Designing a minibinder against a Magnetococcus UPF0033 protein

The target was a UPF0033 domain-containing protein from Magnetococcus, possibly just one domain of it, and the starting design was a helical minibinder of 90 residues.

Target: MTTQFALDHITPDHSVDASNLLCPMPILKAESAMMEVKRGGVLEVRATDRGITKDLPAWSDVNGHQFLGFKEEGNLFIGLVRKG

Starting design: MKFKDILKLLKEFLEKQGLSEKDQEKFLKSFRKMVKEVLGEDVDEPPGPYLISLFLTIFLVQMRKQHPEVAESPKFERDFKKLVKEIKSQ

The predicted pose of the binder on its target:
């Protein structure tokens, strides 16, 4: 897992706002948004449901993506995933 | 591939990982309940790629939670990658 400092220097190619959505909606939005990302590109997923901390890494594993880590800003979880 | 076919493959996978028949049944019962909550009802129709991805994600999260000693092993990781490829190829 990449450190918070290293994550702050990654500029995502796409960002999806899944704030105020409950499981499984953030993962469904991430799946759809990843279609717009080139291989090697980075998707940012913004969510407020704590379930995302387990769902997004698992989703990345299932789809062959690289989970890079989470940043937290207040109640917001900001996950970064590199498309595999 | 219908959801019941995916469940059959998941049960075979759990057996391959060495879970007892009792643990397999208990796990699959809870898994089916979670999937039903997502879909709201009957799963006779074949799920699309998005739902398959979601179901496999739920499966993996729950395996890591309920049986971490199994789910965190290199054997599980290799076998699970093969299972995912098999399911998605249909």
């Amino acid at each position: 897992m990449t450190t918070q400092f290293a994550l702050d220097h990654i500029t995502p190619d796409h960002s999806v706002d899944a704030s105020n959505l409950l499981c499984p909606m953030p993962i469904l939005k991430a799946e759809s948004a990843m279609m717009e990302v080139k291989r090697g590109g980075v998707l940012e997923v913004r969510a407020t449901d704590r379930g995302i901390t387990k769902d997004l890494p698992a989703w990345s594993d299932v789809n062959g993506h690289q989970f890079l880590g989470f940043k937290e800003e207040g109640n917001l979880f900001i996950g970064l995933v590199r498309k595999g | 591939m219908k959801f019941k076919d995916i469940l059959k493959l998941l049960k075979e996978f759990l057996e391959k990982q060495g879970l007892s028949e009792k643990d397999q049944e208990k796990f699959l019962k809870s898994f089916r309940k979670m999937v039903k909550e997502v879909l709201g009802e009957d799963v006779d129709e074949p799920p699309g790629p998005y739902l398959i991805s979601l179901f496999l994600t739920i499966f993996l999260v729950q395996m890591r939670k309920q049986h971490p000693e199994v789910a965190e092993s290199p054997k599980f990781e290799r076998d699970f990658k093969k299972l995912v490829k098999e399911i998605k190829s249909q």

The binder lay against a mostly helical face of the target, with its helix 3 (contacts from Y50 to R64) making most of the interface. From helix 5, binder residues F80, V84 and K88 met target V62 and N63, while V38 in helix 2 reached P24 in a target loop. All structures and outcomes here came from computational prediction, with no laboratory measurement behind them. Each round mutated the working design, the best so far, and was judged against it.

Round 1. The mutation F80L replaced a helix 5 aromatic ring that rested on target V62. With this variant, binding was expected to fall sharply. The model could not place the binder reliably. Leucine is hydrophobic but smaller, so it may have left a gap beside V62 or between the binder's own helices.

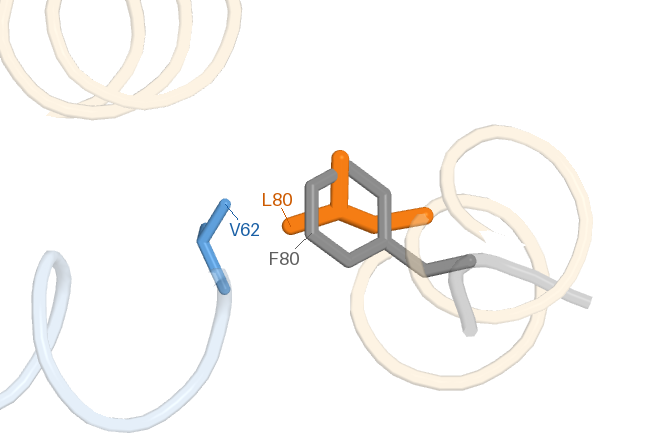
Binder mutation F80L beside target V62, with the old side chain gray, the new one orange and target residues blue. In every panel, a dashed line is a polar contact in that particular model; the description keeps to bonds found in a majority of the models.

Round 2. L56M and L60E changed two helix 3 leucines, which touched target V62 and A58 respectively. The takeaway was that predicted binding deteriorated badly. No dependable arrangement of the complex emerged. A glutamate facing nonpolar A58, close to acidic D61, was a plausible cause, although the methionine may have contributed.

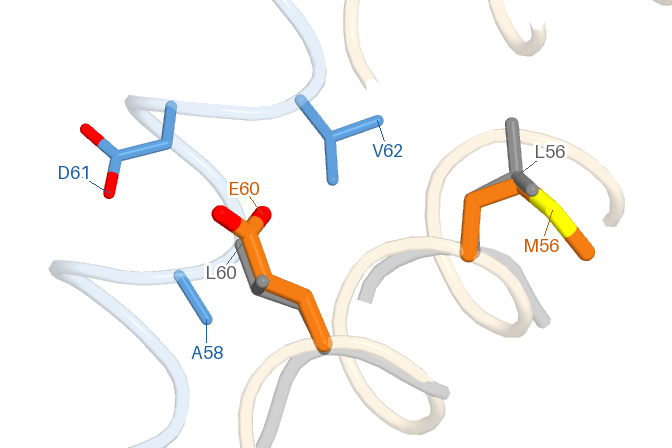
L56M and L60E near target A58, D61 and V62, overlaid on the earlier design's pose.

Round 3. Y50N and L56I altered helix 3 where the tyrosine lay across target E31, S32 and M35 and the leucine met V62. In short, much worse binding was likely. The binder's position became uncertain. Asparagine offers little nonpolar surface, and isoleucine branches close to the backbone, so either could have spoiled the fit.

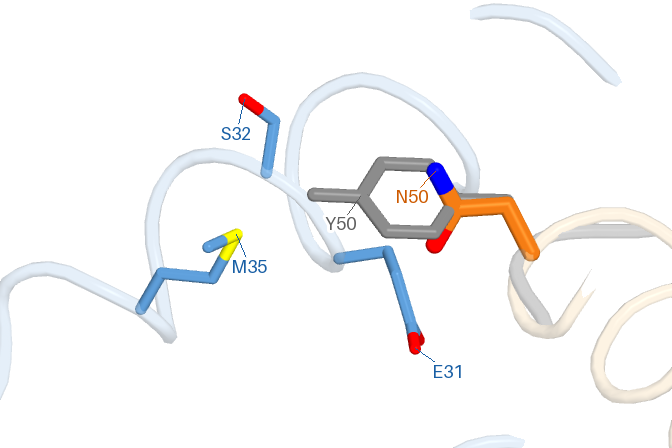
Y50N near target E31, S32 and M35, overlaid on the earlier design's pose.

Round 4. R64F exchanged the helix 3 arginine that formed a salt bridge with target D61. As a result, much of the predicted affinity was lost. The modelled complex was too doubtful to show new contacts. Phenylalanine cannot pair with a carboxylate, which suggested that the positive charge mattered here.

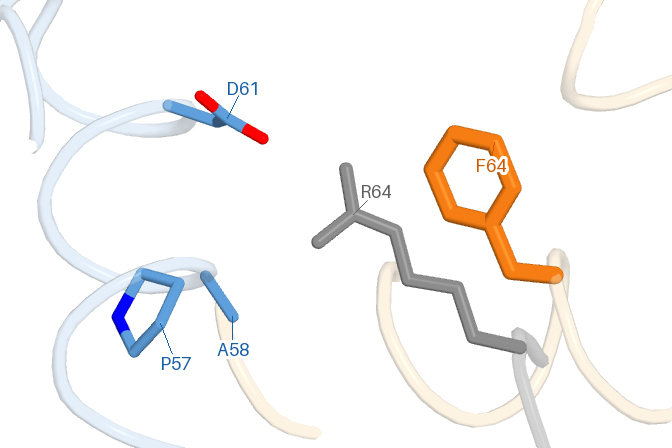
R64F with target P57, A58 and D61.

Round 5. T57L changed a threonine in the middle of helix 3, nestled among target D55, A58 and W59. The variant was predicted to lose affinity heavily. It had no well-defined place on the target. Leucine probably needed more room than this closely surrounded site offered.

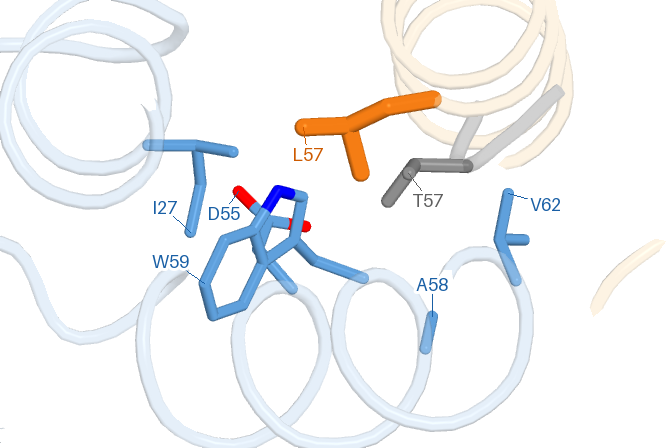
T57L among target I27, D55, A58, W59 and V62.

Round 6. L54F and V84A replaced the helix 3 leucine against target P24 and the helix 5 valine against V62. With both present, the binder's modelled hold loosened greatly. Its docking was unresolved. The ring may have crowded P24, or the alanine may have fallen short of V62; the pairing could not separate these possibilities.

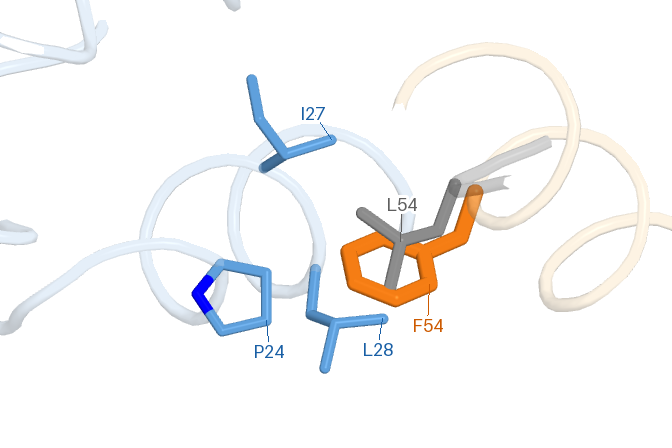
L54F near target P24, I27 and L28.

Round 7. V84Y and K88T both fell in helix 5, where the valine touched target V62 and the lysine donated a hydrogen bond to N63. Binding was expected to drop far below that of the working design. No trustworthy interface remained. Tyrosine may have been too bulky, threonine too short to reach N63, or both.

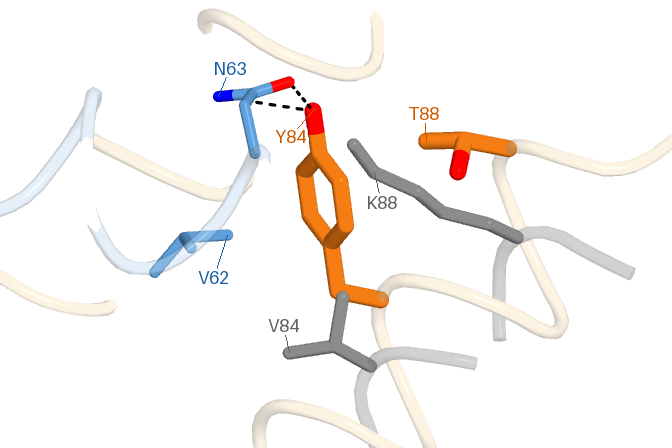
V84Y and K88T beside target V62 and N63.

Round 8. L60Y put a tyrosine in place of the helix 3 leucine covering target A58. Here the takeaway was a large decline in computed binding. The model did not settle on a binding mode. Because alanine barely projects from its helix, the two chains probably approached too closely here for a large ring.

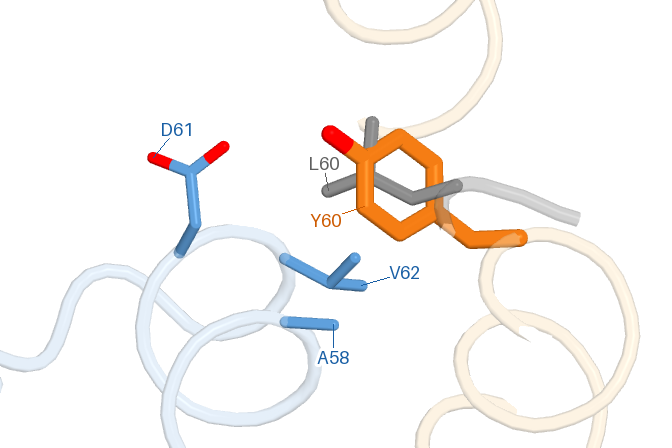
L60Y facing target A58, D61 and V62.

Round 9. K88R swapped the helix 5 lysine that was hydrogen-bonded to target N63 for another basic residue. The short version was that predicted binding became far worse. The binder's placement was unreliable. Charge alone was evidently insufficient, and arginine's broad, flat tip may have suited the site less well than lysine's compact amine.

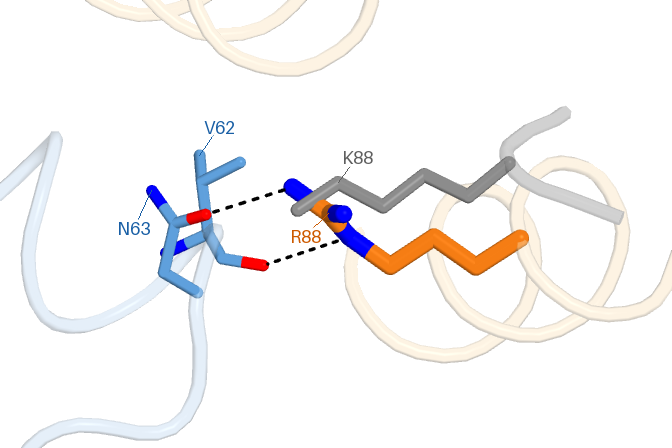
K88R near target V62 and N63.

Round 10. V84I added one carbon to the helix 5 side chain resting on target V62. As a result, predicted affinity was gained, and this variant became the working design. I84 kept the V62 contact, and binder K88 acquired a hydrogen bond to the backbone of V62. The slightly larger side chain probably filled the space better and helped seat helix 5.

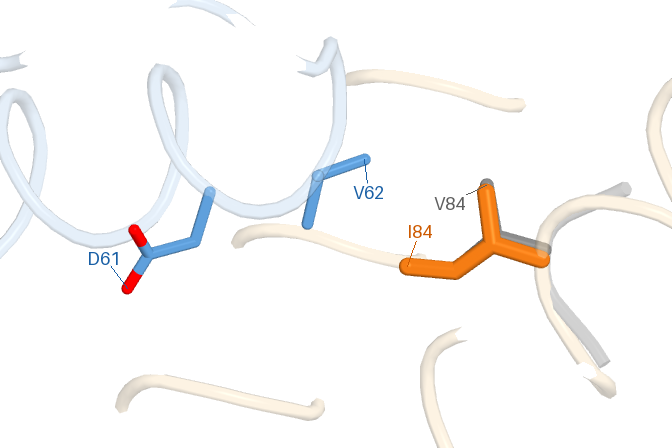
V84I with target D61 and V62.

Round 11. E72K reversed a charge in binder helix 4, at a position with no consistent target contact. The variant was expected to lose a great deal of affinity. The complex could no longer be modelled with confidence. Interface contacts did not explain this result.

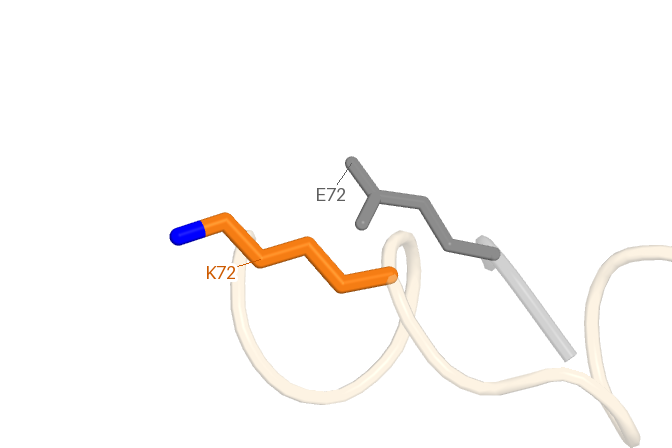
E72K on the binder, with no target residue close enough to be drawn.

Round 12. F80H changed the helix 5 phenylalanine, which by then only grazed target V62. With histidine present, the binder's hold was predicted to loosen severely. The pose was left in doubt. Since leucine had also fared poorly, a large hydrophobic ring seemed necessary, perhaps more to brace the binder than to touch the target.

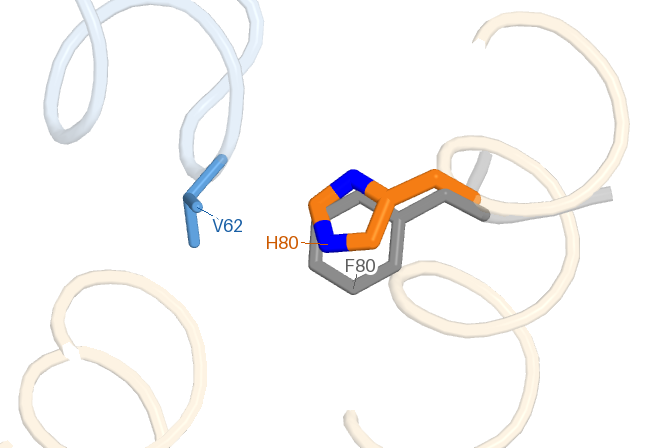
F80H near target V62, overlaid on the earlier design's pose.

Round 13. S53Y replaced the small helix 3 serine that made hydrogen bonds to target E31 and N63. Binding was expected to decrease steeply. The model found no convincing fit. Tyrosine also has a hydroxyl, but carries it much farther out, so it probably broke both bonds and crowded the site.

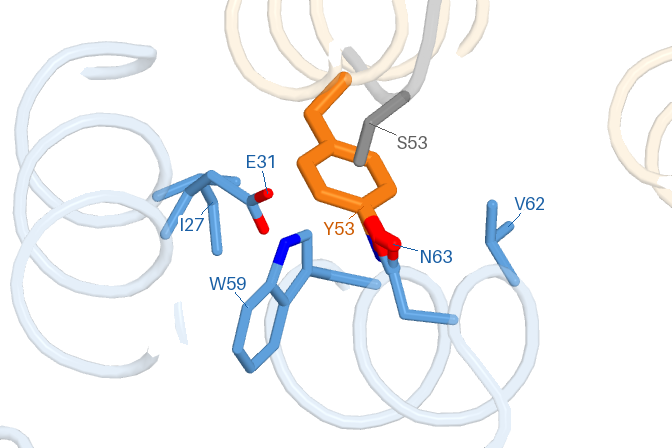
S53Y among target I27, E31, W59, V62 and N63.

Round 14. Y50M substituted the helix 3 tyrosine, which in the working design leaned on target E31 and M35. The takeaway was that predicted binding improved, and the mutation was carried forward alongside I84. M50 touched L28, E31 and S32. Its flexible, nonpolar chain apparently reached hydrophobic L28, which the rigid ring had not engaged.

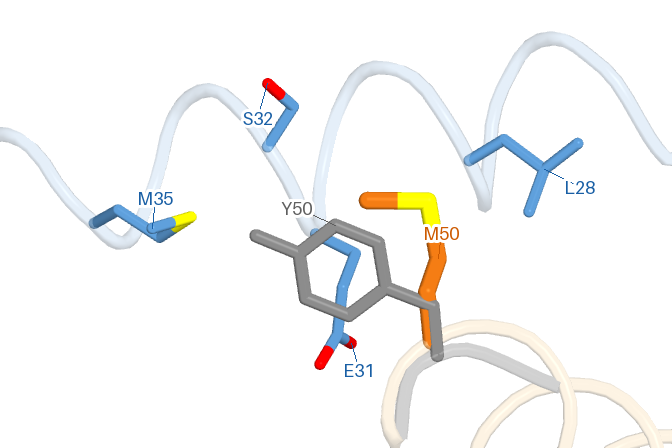
Y50M with target L28, E31, S32 and M35.

Round 15. I6M changed a helix 1 residue with no lasting target contact, and V38A shortened the helix 2 side chain against target P24. In short, better binding was likely, so both joined the working design. A38 still touched P24, and M6 stayed off the interface. Alanine may have let the target loop sit closer, or methionine may have adjusted the binder's core, but neither was tested alone.

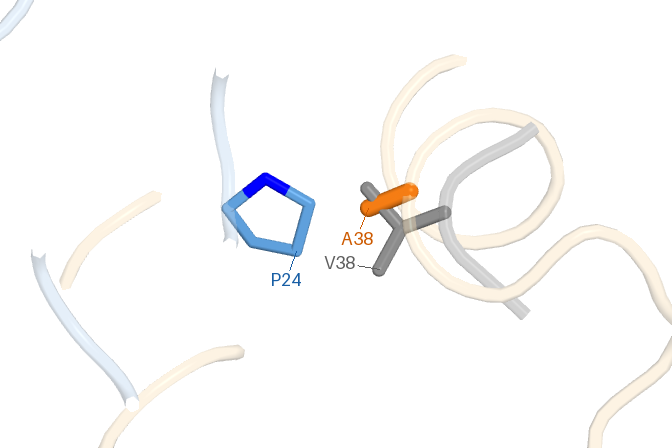
V38A next to target P24.

Round 16. T57I and L60V changed the helix 3 threonine among target D55, A58 and W59 and the leucine over A58. As a result, computed affinity was lost by a wide margin. The binder had no credible position. Isoleucine may have overfilled position 57, as leucine seemed to, or valine may have covered A58 poorly.

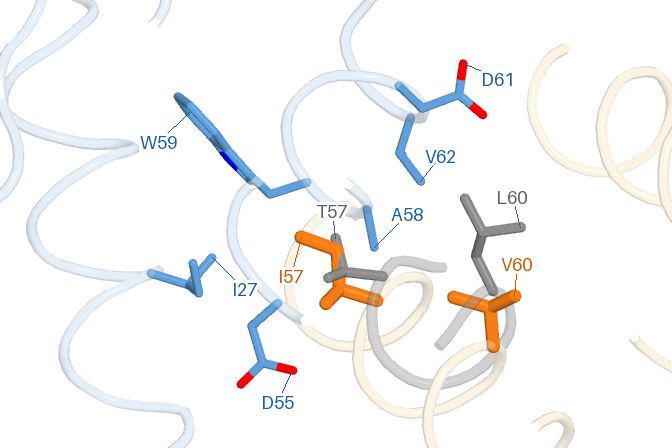
T57I and L60V near target I27, D55, A58, W59, D61 and V62.

The best design overall came from round 15 and carried I6M, V38A, Y50M and V84I. It was predicted to bind far better than the start, with a confidently modelled interface in which binder M50 and L54 both reached target L28.

Final design: MKFKDMLKLLKEFLEKQGLSEKDQEKFLKSFRKMVKEALGEDVDEPPGPMLISLFLTIFLVQMRKQHPEVAESPKFERDFKKLIKEIKSQ

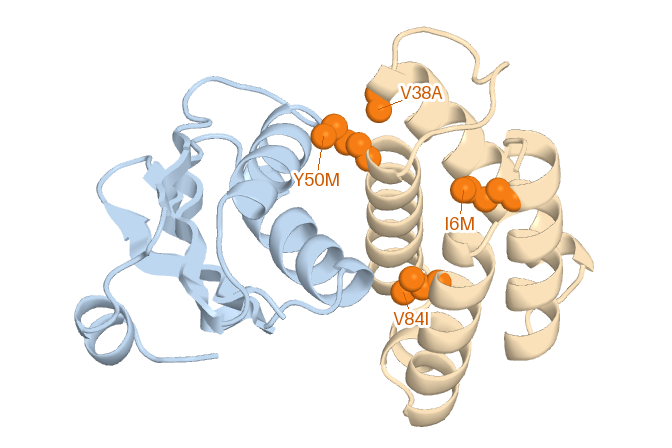
The whole final complex, with the target pale blue, the binder pale orange and side chains that differ from the start as orange spheres.

For this target, the predictions favored a closely fitting helix 3 with polar anchors. That meant a small hydroxyl at binder position 53 for target E31 and N63, a compact threonine at 57 against D55, A58 and W59, and arginine at 64 for D61. Nonpolar side chains completed the helix: methionine at 50 toward L28, leucines at 54, 56 and 60 against P24, V62 and A58, and valine at 61 against K54. Positions 54 and 56 were only changed in pairs with others, and 61 never, so their preferences were less certain.

On helix 5, the predictions favored phenylalanine at 80 and isoleucine at 84 beside target V62, with lysine at 88 for N63. Alanine at 38 sufficed against P24, at least alongside M6. They argued against extra bulk at 53, 57 and 60, losing the charge at 64, and lysine at 72. Even the seemingly conservative F80L and K88R were disfavored, so this surface appeared to want the proper shape as much as the proper chemistry.